Side-chain requirements of a minibinder against a bacterial oxidoreductase domain

A phenylalanine on a loop, just beyond a helix bearing two methionines and an isoleucine, is the landmark of the site examined here. The target is an NADP-dependent oxidoreductase domain-containing protein from Pseudomonadota, and the binder has 71 residues. All structures and binding effects are computed estimates that await experimental confirmation.

Target: MAMSKKLWGIERFDLMQIHNLRDWQTHLETLNSMKAEGKIRYIGITTSHGRDHDELYQALSTHPFDFVQMSYNIRDRAVEEKLLPLARDRGIAVIINRPFARGDLFRLVKEKPLPDWVDEFECNSWGQFFLKYIVSHPAVTCAIPATSKTHHMIDNMSAGFGKLPNKETRKEMEKTFDQLSQG

Starting design: GSEFFFLAIPPDRNAKGLDQEEVNKALEELREALEAAKANPEPSEETEAKLQEPAQKLMEKLFGVVSIELS

Backbone model:
Amino acid sequence: MAMSKKLWGIERFDLMQIHNLRDWQTHLETLNSMKAEGKIRYIGITTSHGRDHDELYQALSTHPFDFVQMSYNIRDRAVEEKLLPLARDRGIAVIINRPFARGDLFRLVKEKPLPDWVDEFECNSWGQFFLKYIVSHPAVTCAIPATSKTHHMIDNMSAGFGKLPNKETRKEMEKTFDQLSQG
Amino acid sequence: GSEFFFLAIPPDRNAKGLDQEEVNKALEELREALEAAKANPEPSEETEAKLQEPAQKLMEKLFGVVSIELS
């Protein structure tokens, strides 16, 4: 079992996650034993590449994972079909990665103004547009945006507070993004 | 270095049934720090550090000490 070197000096962990479905059935034996012994509190499983959704679905269906991490954003919506509903129905906390598709989403809306109606959910940037779309999904617990700039950090964190788009507004956001990204 | 920034979600998304009162307190501390950072005309490394502290506290209340993924 591999441990992160970034956690040097830490003797216990509350959440341990299986990386990208790798050998997840084998790892579950060890993780269940560790949880039964009180060495960890939560067991999670991750994907970070937006693939293997059927295998992830099978894993979540066969074991009561506490956390799941998956890729999700306004362009890449496939997880809404089965994975997000399953996680919600089972009380699995959902962590979202790739909220900006590694920056691609910003390129697709470059130099285009936000629609006026985004004020309805207190949205002030395309970054907040993308993040509020994600965290407004009722199955999502949190998202992990990444940035090295202080003003992006403030902007990203602001999306976690204030008004969120409702279901109808989310559909308008999808329509707007799809039109802008095509053309 | 650069770290992932964690976006806190409203309390109704507390899937693990954590102490909601403590989560709400950590969220309010983060909100206050965020408002102070937004009011700062010259954001700096100190501004970022003041945001990271309550964000880290919230992360610890939601997930505890997190291990890196098994590989």

Every mutation is in the binder, and each mutant is compared with the baseline, the best design so far.

1. The mutation p.Leu34Phe alters a residue of the binder's first helix that rests on the target's Ile154, Met157, Ser158 and Phe161. Introducing it lowers predicted affinity, and the starting design remains the baseline. The complex cannot be modelled reliably; a rigid aromatic ring may be too bulky for this patch.

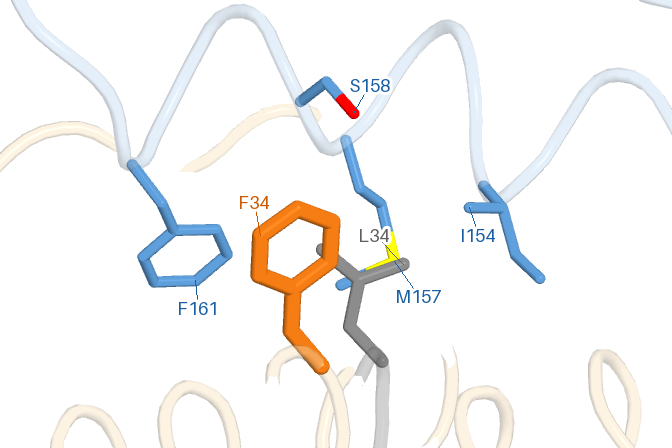
The p.Leu34Phe site with target Ile154, Met157, Ser158 and Phe161; close-ups show the old side chain in gray, the new in orange and target residues in blue. Throughout, dashed lines are the polar contacts of just the one model drawn; a bond that most other predictions lack is treated as absent in the text.

2. The mutation p.Leu34Met places a flexible chain where the same leucine meets that patch. The variant's predicted grip loosens, and it is discarded. Again no dependable binding mode emerges. Since both replacements are hydrophobic, the site probably needs leucine's compact, branched shape as well as its greasiness.

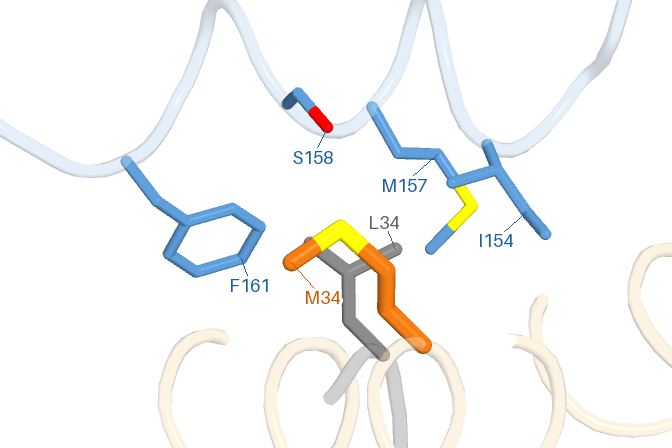
The p.Leu34Met site with target Ile154, Met157, Ser158 and Phe161.

3. In p.Ile68Gln/p.Ser71Thr, the original strand isoleucine lies against target Ser4, and the terminal serine grazes target Arg22. All told, the variant is predicted to bind about as well, so the baseline stands. Gln68 only brushes target Gln17, while Thr71 meets target His19 and hydrogen-bonds through its backbone to His27. The changes may offset each other, or both may matter little.

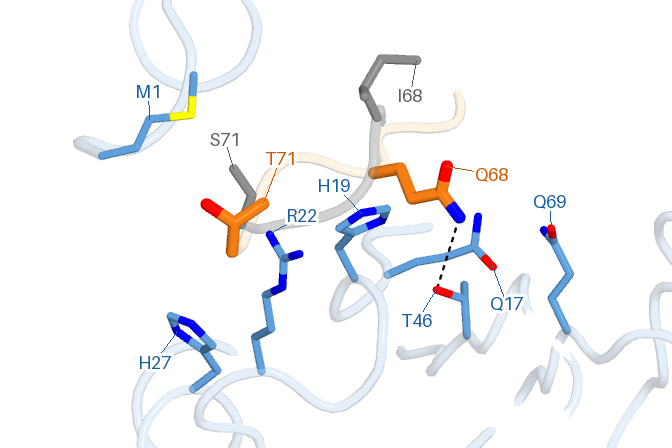
The p.Ile68Gln/p.Ser71Thr sites with target residues including Gln17, His19, Arg22 and His27.

4. The pair p.Leu30Phe/p.Glu48Asp alters both binder helices. Leu30 contacts target Met157 and Phe161, while Glu48 hydrogen-bonds to target Thr150 and leans on Met153. In silico, the pair should lower affinity sharply, and it is dropped. No trustworthy arrangement is found. Crowding by phenylalanine or the shorter reach of aspartate could be responsible, but their effects cannot be separated.

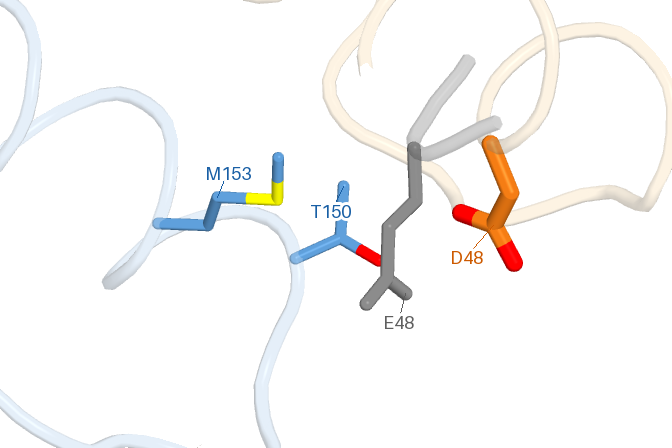
The p.Glu48Asp site with target Thr150 and Met153, the mutant overlaid on the earlier design's pose.

5. The mutation p.Val65Lys changes a loop residue that touches target Ile10 and Phe13 and forms backbone hydrogen bonds with Asp14 and Leu15. If we introduce it, we can expect steady binding, and the baseline is unchanged. Lys65 retains the Ile10 contact and the bonds to Asp14, while binder Val66 and Ile68 pick up target Phe13. Backbone bonding and compensation by neighbours plausibly explain the tolerance.

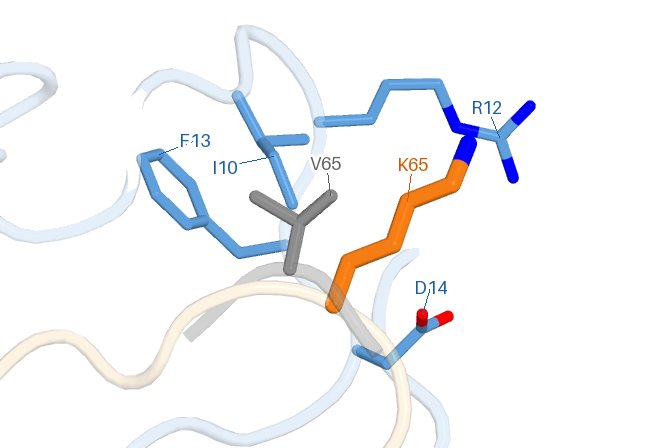
The p.Val65Lys site with target Ile10, Arg12, Phe13 and Asp14.

6. In p.Phe4Tyr/p.Ala55Asn, the original loop phenylalanine lies on target Ile144, and the second-helix alanine scarcely reaches target Met157. Introducing the pair raises predicted affinity, making this the baseline. Tyr4 touches both Ile144 and Ala146 of the target, Asn55 settles against Met157, and binder Lys16 gains a backbone bond to target Gly91. Both larger side chains may fill spare room, though neither can be credited alone.

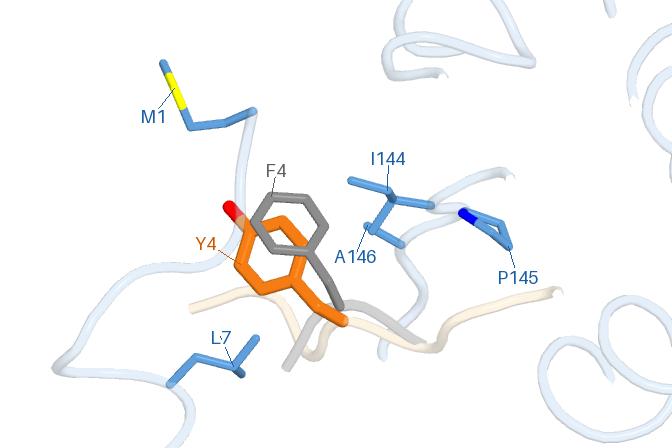
The p.Phe4Tyr site with target residues including Ile144, Pro145 and Ala146.

7. The mutation p.Leu30Ala shortens the first-helix leucine that covers target Met157 and Phe161. The modelled grip loosens, so leucine stays. Ala30 hardly reaches either partner, and binder Leu27, Lys38 and Glu48 lose contacts with target Phe161, Ile154 and Met153, respectively. The leucine's nonpolar bulk apparently helps seat both helices.

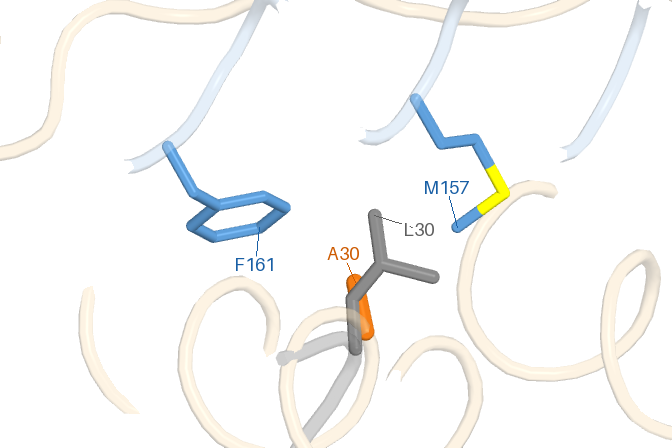
The p.Leu30Ala site with target Met157 and Phe161.

8. The mutation p.Ser71Thr now appears alone, at a serine that skims target His19, Arg22 and His27. All told, predicted binding is essentially unchanged, and the mutation is not retained. Thr71 again lies on His19 and makes a backbone hydrogen bond to His27. Contacts at a presumably mobile chain end may be worth little.

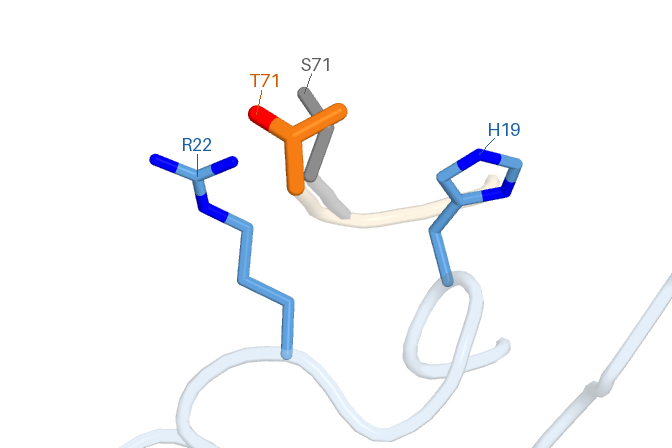
The p.Ser71Thr site with target His19 and Arg22.

9. The pair p.Leu34Gln/p.Val65Tyr replaces the leucine on target Ile154, Met157, Ser158 and Phe161, and a valine that now touches target Arg12 and bonds through its backbone to Asp14. In silico, affinity should fall steeply, and the baseline holds. The binder cannot be placed with confidence. A polar amide on the hydrophobic patch is the likelier cause, given the earlier sensitivity of position 34, but tyrosine may contribute.

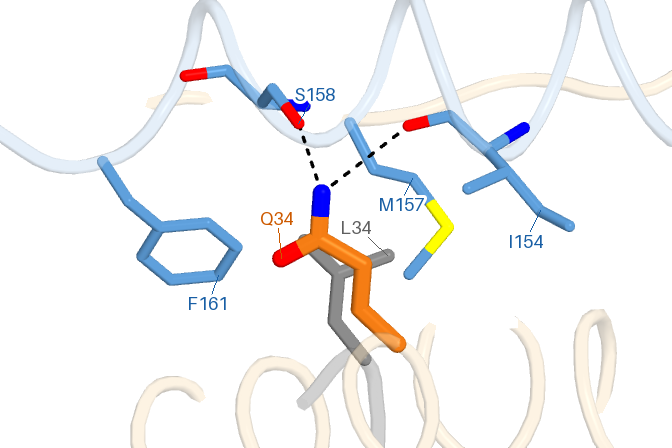
The p.Leu34Gln site with target Ile154, Met157, Ser158 and Phe161.

10. The mutation p.Leu51Arg alters a second-helix residue nestled against target Met153, Ile154 and Met157. If we introduce it, we can expect much looser binding, so it is set aside. Modelling yields no convincing complex, probably because a long, charged side chain is costly to bury among these nonpolar residues.

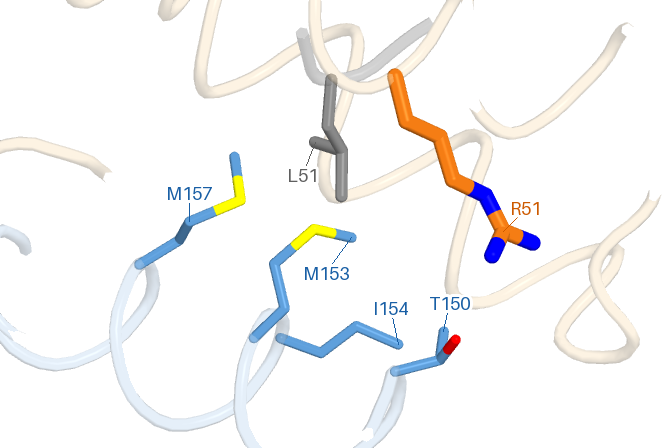
The p.Leu51Arg site with target Thr150, Met153, Ile154 and Met157.

11. The mutation p.Glu48Arg reverses the charge of a second-helix residue that, in this baseline, touches only target Met153. Introducing it raises predicted affinity, and the mutant becomes the baseline. Arg48 keeps that contact and hydrogen-bonds to target Thr150. Binder Tyr4 and Phe6 also gain backbone bonds to target Thr147 and Pro145. Arginine likely suits the patch's rim, where its stem can cover methionine while its tip finds a polar partner.

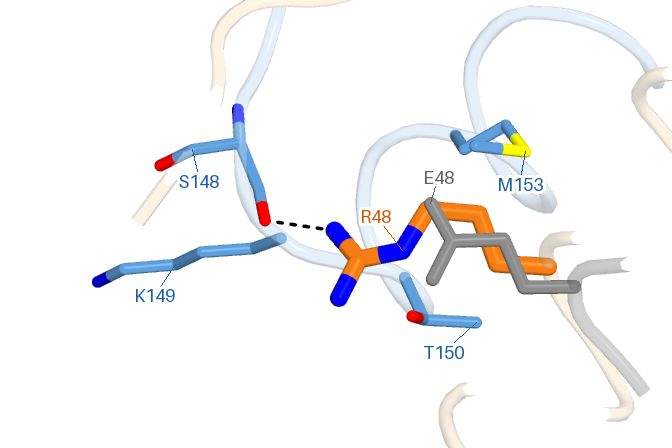
The p.Glu48Arg site with target Ser148, Lys149, Thr150 and Met153.

12. The mutation p.Leu18Arg affects a loop residue resting on target Phe67. The computed grip neither tightens nor loosens appreciably, and leucine is kept. Arg18 touches target Tyr42 as well as Phe67, but binder Lys16 loses its backbone bond to target Gly91. The gain and loss may cancel.

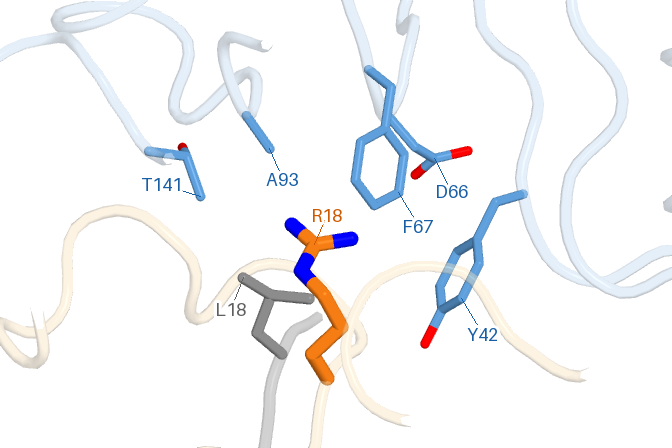
The p.Leu18Arg site with target residues including Tyr42, Asp66 and Phe67.

13. The mutation p.Ile9Met replaces a loop residue lying against target Cys142. All told, the variant is predicted to bind more strongly, and it takes over as baseline. Met9 spans target Thr141 and Cys142, and binder Glu3 reaches target Ala146 and Thr147, although binder Tyr4 and Leu51 lose contact with target Ser148 and Met157. A longer, unbranched chain may follow this surface more easily.

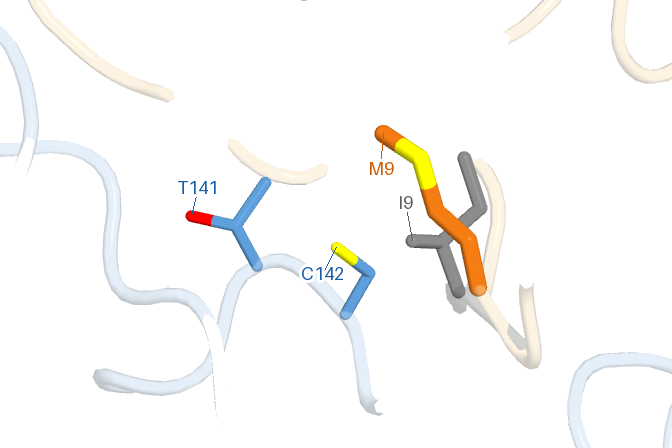
The p.Ile9Met site with target Thr141 and Cys142.

14. The mutation p.Ala15Leu enlarges a loop residue that sits against target Ala93. In silico, it should lower affinity greatly, so alanine stays. The leucine leaves Ala93 and merely grazes target Phe67 and Thr141. Binder Asn14 gains hydrogen bonds to the backbone of target Gly91 and Ile92, but binder Lys16 loses its bond to Gly91. The extra bulk seems to displace the loop.

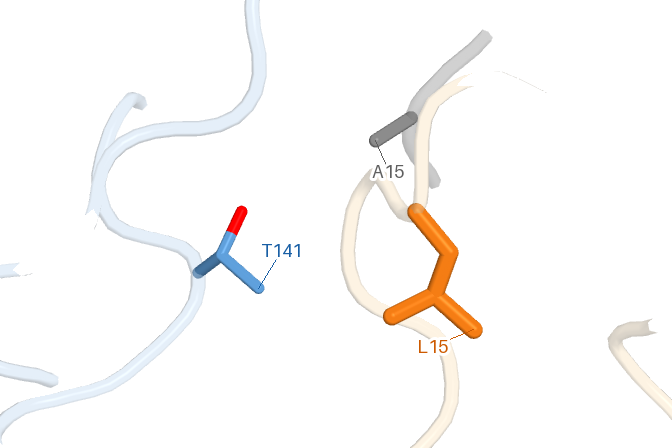
The p.Ala15Leu site with target Thr141, the old binder overlaid on the new pose.

15. The mutation p.Ala15Ile puts a β-branched residue at the same contact with target Ala93. If we introduce it, we can expect looser binding, and the baseline is retained. Ile15 rests on target Thr141 instead, while binder Arg13, Lys16 and Gly17 lose hydrogen bonds to target His137, Gly91 and Tyr42, respectively. Both substitutions suggest room for only a small side chain, though the contacts do not explain why leucine fares worse.

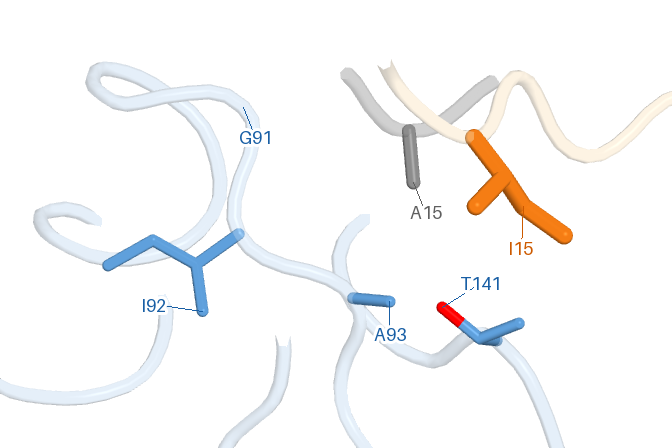
The p.Ala15Ile site with target Gly91, Ile92, Ala93 and Thr141.

The best design is mutant 13, which carries p.Phe4Tyr/p.Ile9Met/p.Glu48Arg/p.Ala55Asn. It is predicted to bind far better than the starting design, with a confidently modelled interface.

Final design: GSEYFFLAMPPDRNAKGLDQEEVNKALEELREALEAAKANPEPSEETRAKLQEPNQKLMEKLFGVVSIELS

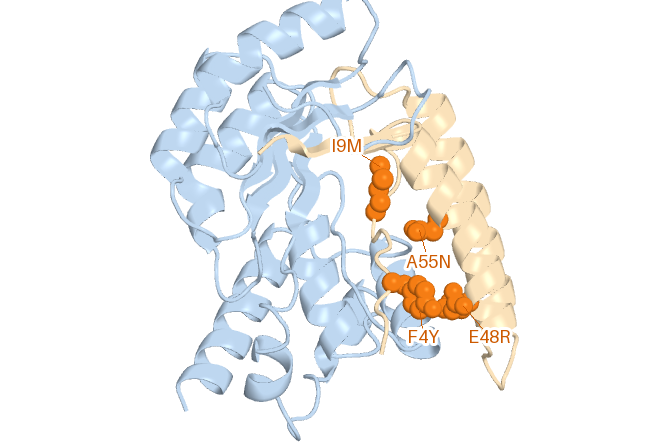
The final complex, with the target in pale blue, the binder in pale orange and side chains that differ from the start as orange spheres.

The predictions favor a close hydrophobic fit over the target's Met153, Ile154, Met157 and Phe161, with leucines at binder positions 30, 34 and 51. At the rim, they favor arginine at binder position 48, beside target Thr150. In the binder's long loop, they favor methionine at 9 against target Thr141 and Cys142, and alanine at 15 against target Ala93. Binder Tyr4 and Asn55 are supported only as a pair.

Backbone hydrogen bonds complete the modelled interface, joining binder Tyr4, Phe6 and Ala8 to target Thr147, Pro145 and Ala143, and the binder's terminal strand to the target between Asp14 and His19. Binder positions 18, 65, 68 and 71 tolerate some substitution without predicted gain. The changes to avoid are shrinking binder Leu30, reshaping Leu34, placing a charge at 51 and enlarging Ala15.